# Tuning a minibinder against tubulin-specific chaperone A

The target was tubulin-specific chaperone A, a tubulin-folding cofactor, from the yeast family Saccharomycodaceae. The site lay along its helices and the loop at its N-terminus, and the binder was a three-helix minibinder of 72 residues.

Target sequence: MPPSKLYIKTKALERLLKEEDYYKKELQDQQKLVNTLKDDKSVDPYELKKHIEVLQDTERLFPSLYQKIDEFKVDLENYLKEFSKDSGVSSVQNESSESAPNTNTEAPTANGHGSLSPIDKVEIETLQPLIDELLQKATLAVKNFNSLH

Starting binder: QSLSASEYAKYYREIVLSSFGSMPLKINKIWLKMRIRFYKKLLKKAKKAGDEEEAEEAEVEIAVLEALLAQL

Here is the predicted structure of the unmutated complex.
């Protein structure tokens, strides 16, 4: 059975955020190495230049990386809105305080797509804590990057 | 979680291709190479820790990314 689009979009964002963490650590290590080599009089200038070029390649990645993080975040958010609209129910933070029964049972009867199956509802419940964490992390990551420019 | 590696690789490849389609080819190649490096490092780490599930996921990711790079 193929993975759901929700699962794929969730894992894609998760992978980008893991890559962000890795590339940030790699950038720090590359900067420390270049700084150390600049002070070492025995270092071949050609070897130093190679390390500087690797550092520059890594730096050039970050604008594109954060652009994609934001794109995948928005794409996942938009996809979740489609589920909300089709089901008439979305992830609600405080369902236990809800005594009003206005959970309109008339789900849209879109033919052949967009309808929530019982499996889809279980999958949303299972993935929702991870999705919430990832969306929050992505929002913060993009905000932090934009604030530095 | 009953997906075969080839089924997972198929769907992940489509998402990766769509995310790179608006970027210059040179940037796509650099990013693919860095992603391959990242997952190779993750694979070594997962094997050392005995985390077979993470190791298998990393192997699938590397295979998909290398196939994409070979097409560019």
């Amino acid at each position: 059975m193929p993975p759901s689009k929700l699962y794929i979009k969730t894992k894609a964002l998760e992978r980008l955020l893991k890559e962000e963490d890795y590339y940030k650590k790699e950038l720090q290590d590359q900067q420390k190495l270049v700084n150390t080599l600049k002070d070492d009089k025995s270092v071949d200038p050609y070897e130093l230049k190679k390390h500087i070029e690797v550092l520059q390649d890594t730096e050039r990645l970050f604008p594109s990386l954060y652009q994609k993080i934001d794109e995948f975040k928005v794409d996942l958010e938009n996809y979740l809105k489609e589920f909300s609209k089709d089901s008439g129910v979305s992830s609600v933070q405080n369902e236990s305080s809800e005594s009003a029964p206005n959970t309109n049972t008339e789900a849209p009867t879109a033919n052949g797509h967009g309808s929530l199956s019982p499996i889809d509802k279980v999958e949303i419940e299972t993935l929702q804590p991870l999705i919430d964490e990832l969306l929050q992390k992505a929002t913060l990551a993009v905000k932090n990057f934009n604030s530095l420019h | 979680q009953s997906l075969s590696a080839s089924e997972y690789a198929k769907y992940y490849r489509e998402i990766v291709l769509s995310s790179f389609g608006s970027m210059p080819l040179k940037i796509n190649k650099i990013w693919l190479k860095m992603r391959i490096r990242f997952y190779k490092k993750l694979l070594k780490k997962a094997k050392k820790a005995g985390d077979e599930e993470e190791a298998e996921e990393a192997e699938v990711e590397i295979a998909v990314l290398e196939a994409l790079l070979a097409q560019l």

All structures and binding effects described here were computed, not measured. Each mutant was built on the best design so far, called the baseline, and compared with it. Substitutions always refer to the binder.

## 1. R35K

After R35K, the predicted affinity for the target was higher. In helix 2, lysine kept everything arginine had done: packing and a salt bridge with target E19, and a backbone hydrogen bond to target Y23. Elsewhere, binder E57 gained a salt bridge with target K11. The slimmer cation may have let the helices settle better, though its own contacts did not explain the gain. This mutant became the baseline.

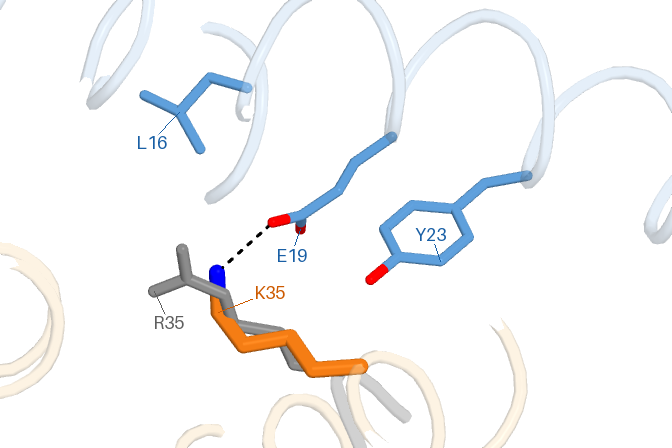
R35K near target L16, E19 and Y23, with the old side chain in gray, the new one in orange and target residues in blue. These views use one predicted model apiece and draw its polar contacts as dashes; the text follows the consensus of the predictions, so the two can differ.

## 2. E54A

E54A had essentially no effect on predicted binding. Alanine gave up a salt bridge from helix 3 to target R15. Binder E57 and E61 also paired with that arginine in the baseline, which may have made one acid dispensable. The baseline was unchanged.

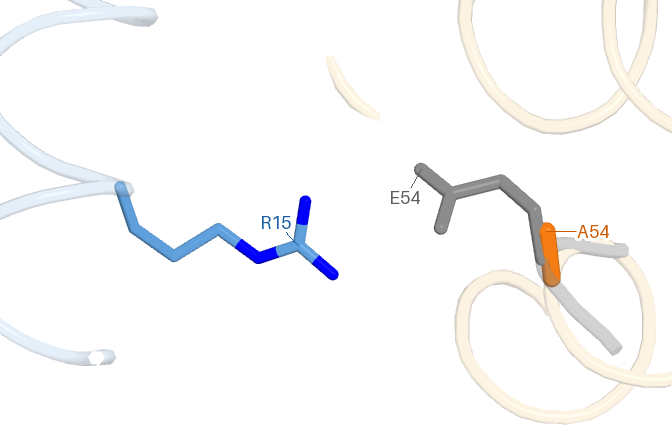
E54A beside target R15.

## 3. E7W

With E7W, the complex was expected to form about as readily as before. The glutamate in helix 1 had only grazed target M1, whereas tryptophan lay against target P2 and P3. Aromatic rings often pack well on proline, but covering this terminal loop apparently added little, and E7 was retained.

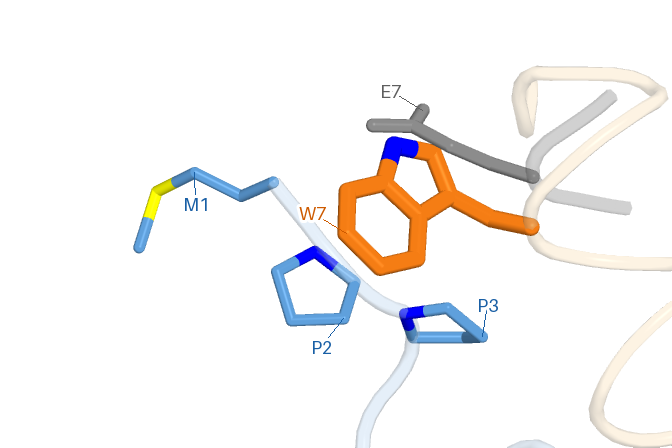
E7W near target M1, P2 and P3.

## 4. L3A + E7W + R37K + F38L

Modelled binding after L3A + E7W + R37K + F38L deteriorated. Binder W7 again covered the target's prolines, and K37 gained a salt bridge with target E26. However, alanine lost the leucine's contact with target P3, L38 traded target K18 for Y23, and binder K35 lost its backbone hydrogen bond. The lost contacts may have outweighed the new ones, and the mutant was dropped.

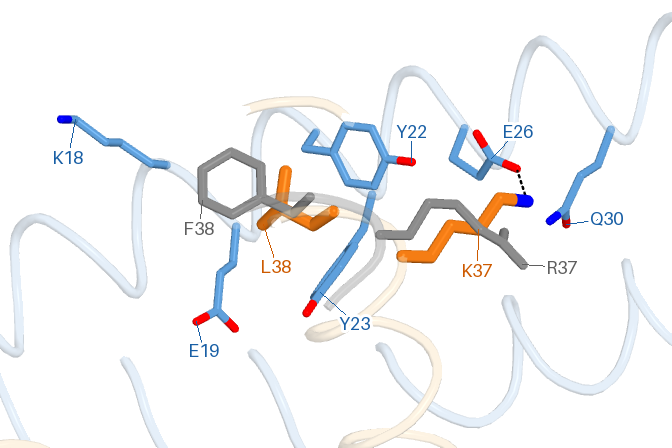
F38L and R37K with target K18, E19, Y22, Y23 and E26.

## 5. I15Y + R37Y + Y39R + E61Q

Given I15Y + R37Y + Y39R + E61Q, predicted binding dropped sharply. Binder Y15 left target I8 and reached R15 and F72, while Y37 hydrogen-bonded to target E26. Target R15 lost both the packing of binder Y39 and the salt bridge from E61, and binder W31 lost its hydrogen bond to target E19. Removing an acid and adding a cation near R15 was plausibly costly. None of these changes was kept.

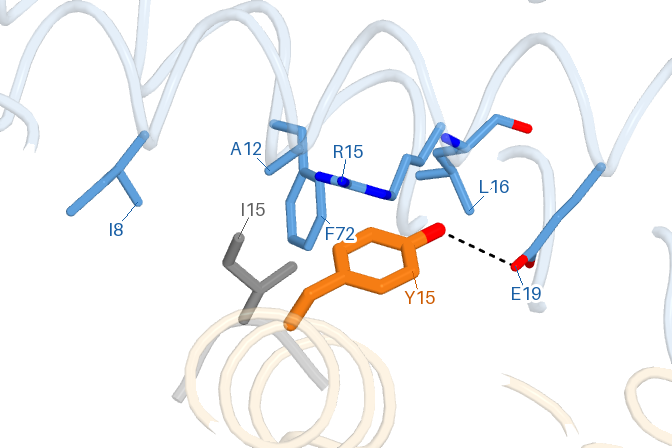
I15Y among target I8, A12, R15 and F72.

## 6. I30S + W31A + L32I + E61T

After I30S + W31A + L32I + E61T, the computed affinity was lower. Binder W31 had spanned target L16, Y23, L61, S64, L65 and K68 and hydrogen-bonded to E19. Alanine merely brushed target Y23 and L61, making the missing ring the likeliest cause. Binder S30 hydrogen-bonded to target D57, T61 replaced a salt bridge to target R15 with a hydrogen bond, and position 32 stayed out of contact. The baseline stood.

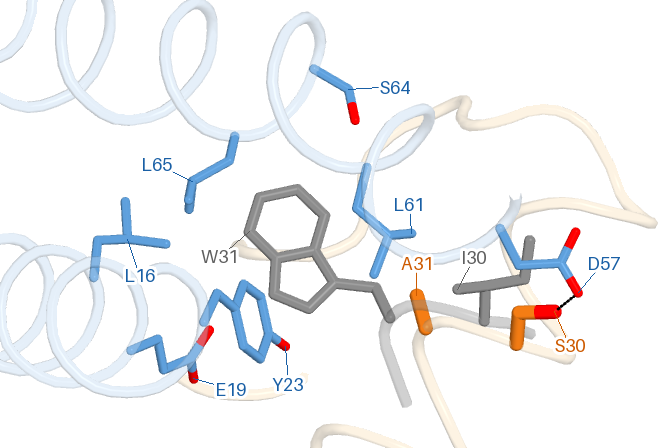
W31A and I30S with target L16, E19, Y23, D57, L61 and L65.

## 7. M23R

M23R was predicted to be strongly unfavorable. The methionine, in the loop after helix 1, had rested on target S64 and K68, while arginine found no lasting partner. Binder W31 also lost its contacts with target L16 and E19. Methionine can lie along a lysine's hydrocarbon stem, whereas a positive charge there was probably repelled. M23 was retained.

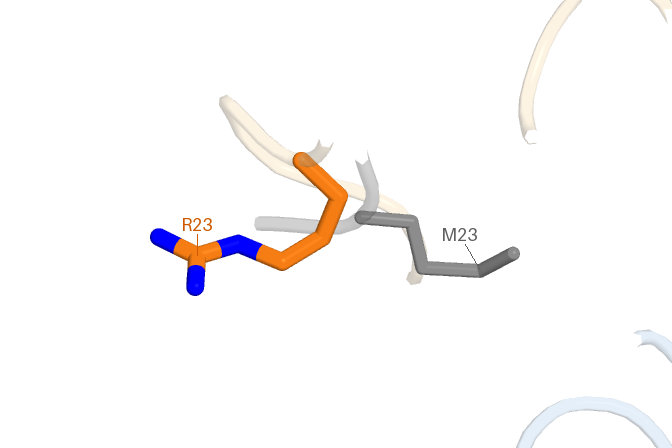
M23R, with the old binder overlaid on the new pose.

## 8. I27E + M34Q + K41F + E57A

With I27E + M34Q + K41F + E57A, the complex was expected to form far less readily. No reliable binding arrangement emerged, so new contacts could not be read. In the baseline, binder I27 had packed on target R60, M34 on target Y23 and K41 on target Y22, while E57 paired with target K11 and R15. Disturbing all of these together may have been too much, and the mutant was discarded.

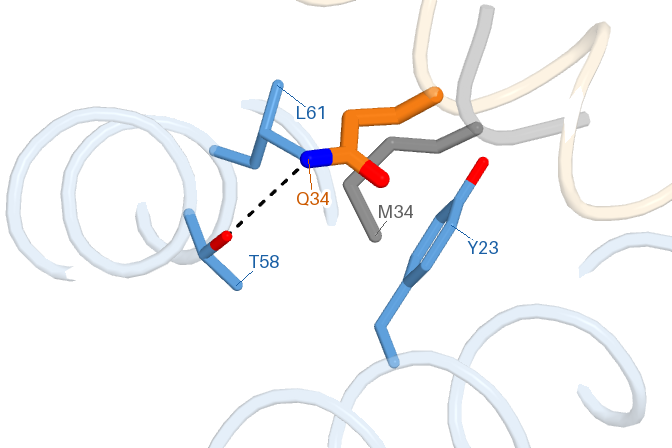
M34Q near target Y23, T58 and L61.

## 9. S18W + I30A + K35R + F38Y

Predicted binding after S18W + I30A + K35R + F38Y deteriorated greatly. Binder W18 reached target F72 and D75, but A30 no longer touched target D57, and Y38 lost target K18. Arginine at position 35 kept the salt bridge to target E19 without the backbone bond to Y23. Mutant 1 suggested that this reversion contributed, although its share was not isolated. The baseline held.

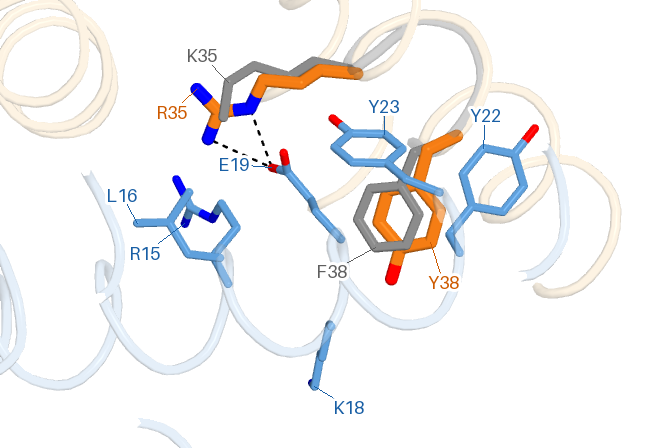
F38Y and K35R with target K18, E19, Y22 and Y23.

## 10. S2N + S19N + R37K + E53Q

Given S2N + S19N + R37K + E53Q, modelled binding rose. Binder N19 kept the backbone hydrogen bond to target K68 and added packing on K68 and F72. In helix 2, K37 turned a glancing contact with target E26 into a salt bridge. In helix 3, Q53 gained a hydrogen bond to target Y7, while position 2 stayed away from the target.

These additions around the rim may have worked together. R37K had also appeared in mutant 4, so its salt bridge alone did not guarantee a gain. All four substitutions entered the baseline.

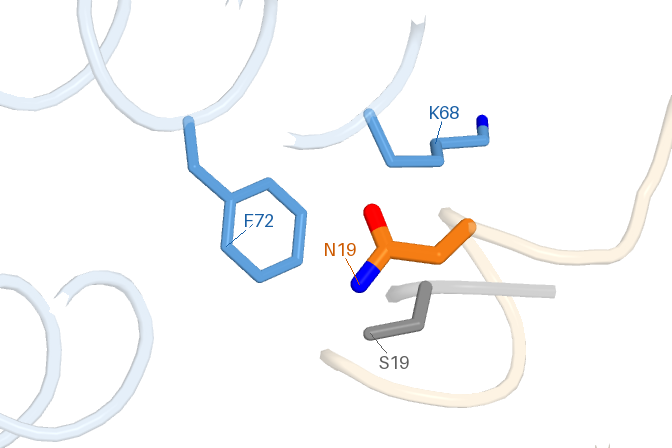
S19N beside target K68 and F72.

## 11. Y11F + G21A + M34K + E59Q

After Y11F + G21A + M34K + E59Q, the predicted affinity was higher. Binder K34 gave up methionine's contact with target L61 but still packed on Y23, adding a salt bridge to E26 and both packing and a hydrogen bond with T58. Lysine's nonpolar stem and charged tip seemed suited to this mixed surface.

In helix 1, binder F11 touched target P3 as well as I8. In the loop, A21 made a backbone hydrogen bond to target K68, and Q59 in helix 3 made no contact. The set was carried forward, with no single substitution proven responsible.

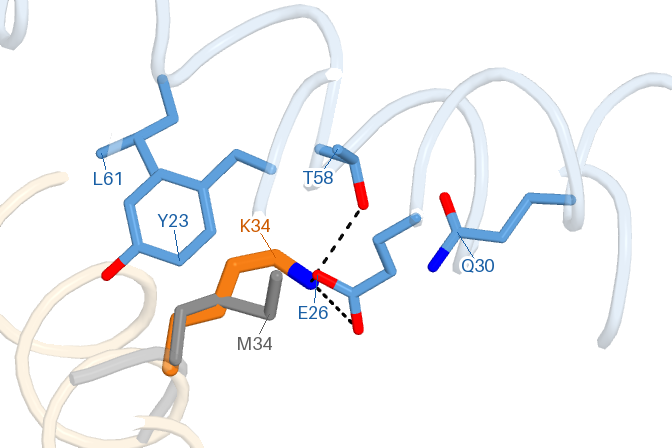
M34K with target Y23, E26, T58 and L61.

## 12. Y8Q + I15M + K37E + F38L

Y8Q + I15M + K37E + F38L was computed to be highly unfavorable, and the complex could not be modelled with confidence. Binder Y8 and I15 had both covered target I8, and F38 had lain across target K18, E19 and Y22. Besides altering this packing, the mutant put an acid where binder K37 had paired with target E26, probably inviting repulsion. It was not adopted.

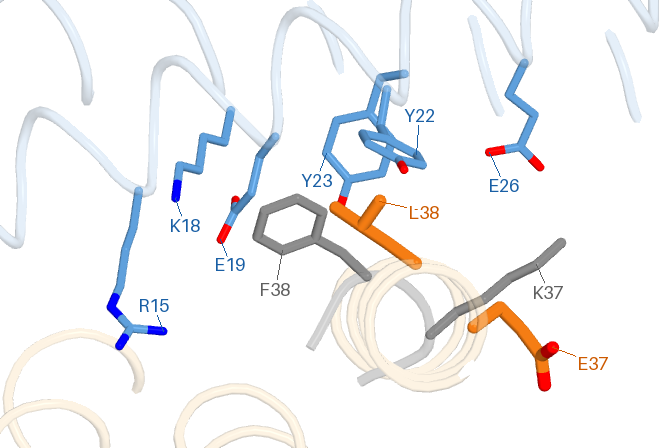
F38L and K37E near target K18, E19, Y22 and E26.

## 13. S18D + A21F + M23F + W31K

With S18D + A21F + M23F + W31K, the complex was expected to form less readily. The binder shifted, and positions 18, 21 and 23, all former partners of target K68, lost contact. Binder K31 met target V54 and T58, away from the tryptophan's pocket, while helix 1 slid from target I8 toward Y7 and K11. The replaced residues may jointly have held the binder in register, and all were retained.

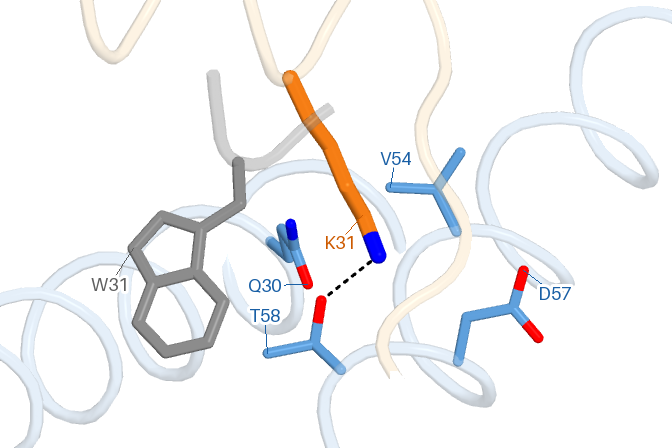
W31K near target V54, D57 and T58, with the old binder overlaid on the new pose.

## 14. A21G + K34M + K35R + K37R

Modelled binding after A21G + K34M + K35R + K37R deteriorated markedly. All four restored starting residues. Binder M34 still packed on target Y23 and T58, and R35 still paired with target E19, but both salt bridges to target E26 vanished. So did the backbone bonds from binder positions 18 and 21 to target K68. The result suggested that these polar links mattered as a group, and the baseline stayed.

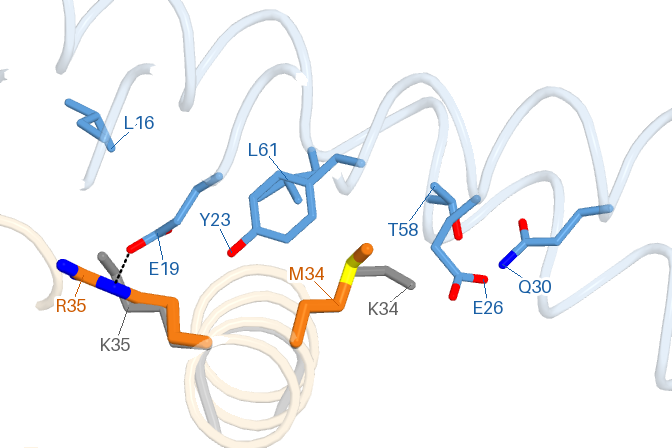
K34M and K35R with target E19, Y23, E26 and T58.

## 15. N19S + K35M + K37R + E54A

Given N19S + K35M + K37R + E54A, predicted binding dropped steeply. Binder S19 made contacts with target R15 and F72, but the other changes all removed salt bridges: M35 with target E19, R37 with target E26, and A54 with target K11 and R15. E54A alone had been tolerated on an earlier baseline, so the combined loss of charge pairs was a likelier explanation. The mutant was set aside.

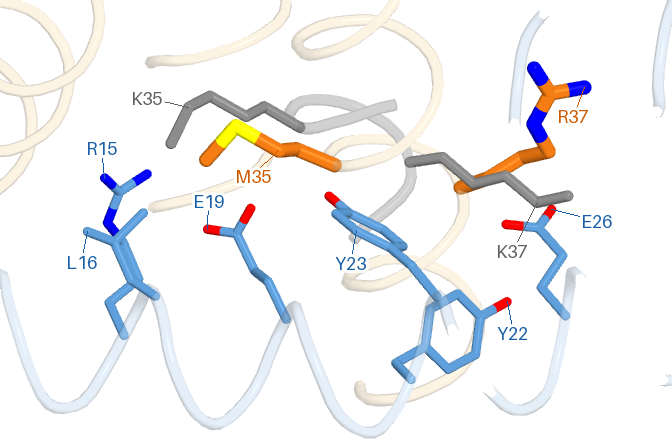
K35M and K37R near target E19, Y22, Y23 and E26.

## 16. E7D + S18P + K35Y + E54G

After E7D + S18P + K35Y + E54G, the computed affinity was much lower, and no dependable pose was found. Binder E7 had touched target P2, and S18 had bonded through its backbone to target K68. The changes at 35 and 54 removed the charges that paired with target E19, K11 and R15. Proline and glycine may also have destabilized helices 1 and 3. Nothing was carried forward.

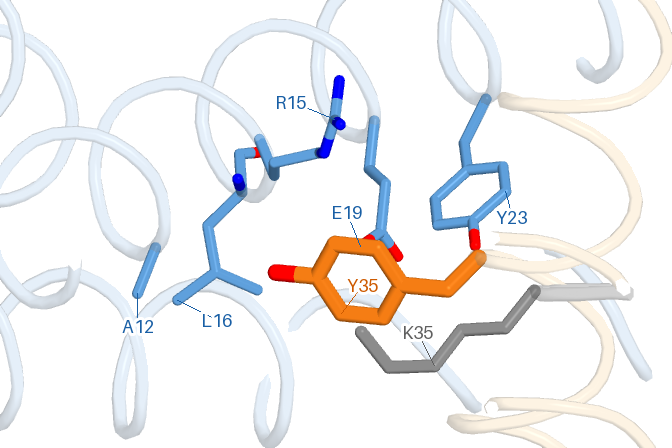
K35Y near target R15, L16, E19 and Y23, with the mutant overlaid on the earlier design's pose.

## 17. Y8W + N19D + A21Y + W31L

Y8W + N19D + A21Y + W31L was predicted to be very unfavorable. Binder D19 gained a salt bridge with target K68, but Y21 lost the backbone bond to it, and W8 moved from target P3 and I8 to K11. Of the tryptophan's many partners, L31 kept only target Y23. Leucine was probably too small for the pocket, and its side chain could not donate a hydrogen bond. The baseline was kept.

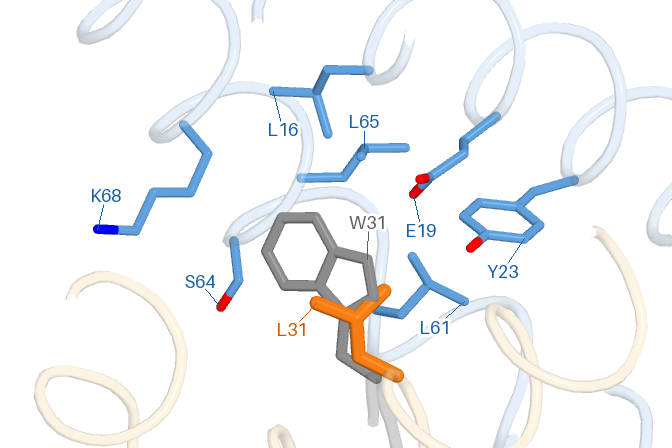
W31L with target L16, E19, Y23, L61, L65 and K68.

## 18. Y12Q + I27F + I30S + L42N

With Y12Q + I27F + I30S + L42N, the complex was expected to form much less readily. The binder docked differently, with F27 leaving target R60 for L16, L65 and K68, where binder W31 had sat. Binder S30 lost target D57, N42 lost target R15, and position 12 touched nothing before or after. The new ring may have competed for the tryptophan's pocket. This mutant was rejected.

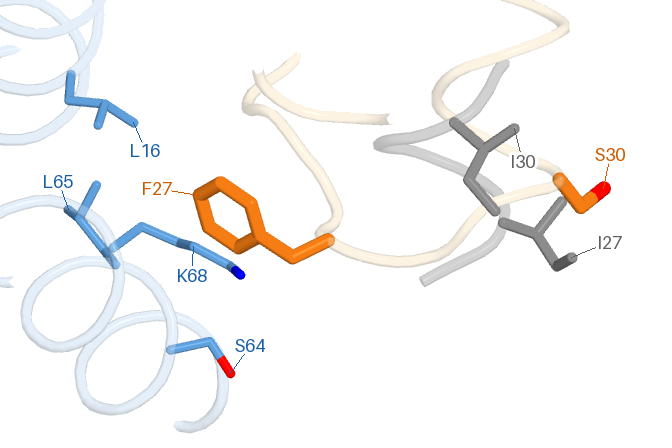
I27F and I30S with target L16, S64, L65 and K68, the old binder overlaid on the new pose.

## What the predictions favored

The best design was mutant 11, combining S2N + Y11F + S19N + G21A + M34K + R35K + R37K + E53Q + E59Q. Its predicted binding was far better than that of the starting binder, and its interface was modelled with confidence.

Final binder: QNLSASEYAKFYREIVLSNFASMPLKINKIWLKKKIKFYKKLLKKAKKAGDEQEAEEAQVEIAVLEALLAQL

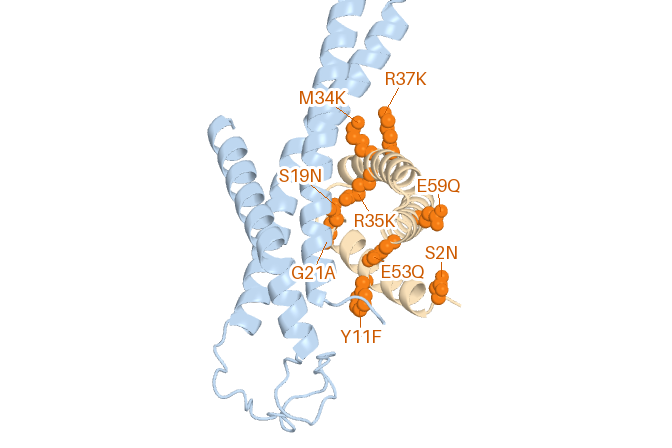
The final complex, with the target in pale blue, the binder in pale orange and side chains that differ from the start as orange spheres.

The predictions favored a tryptophan at binder position 31, filling the pocket around target L16, Y23, L61 and L65 and hydrogen-bonding to E19. Around it, they favored lysines at 34 and 37 for target E26, and at 35 for target E19. Binder F38 covered target K18, E19 and Y22. In helix 1, aromatics at 8 and 11 and isoleucine at 15 covered target I8 and its neighbors.

Target K11 and R15 were matched by acids at binder 54 and 57, though the former had been dispensable early on. Target K68 was met by backbone bonds from small residues at 18 and 21, and by methionine at 23.

The clearest thing to avoid was arginine at binder position 23, and lysine was preferred to arginine at 35. Evidence from combined substitutions also argued against replacing W31 or F38, adding bulk at 21, or stripping several salt bridges at once.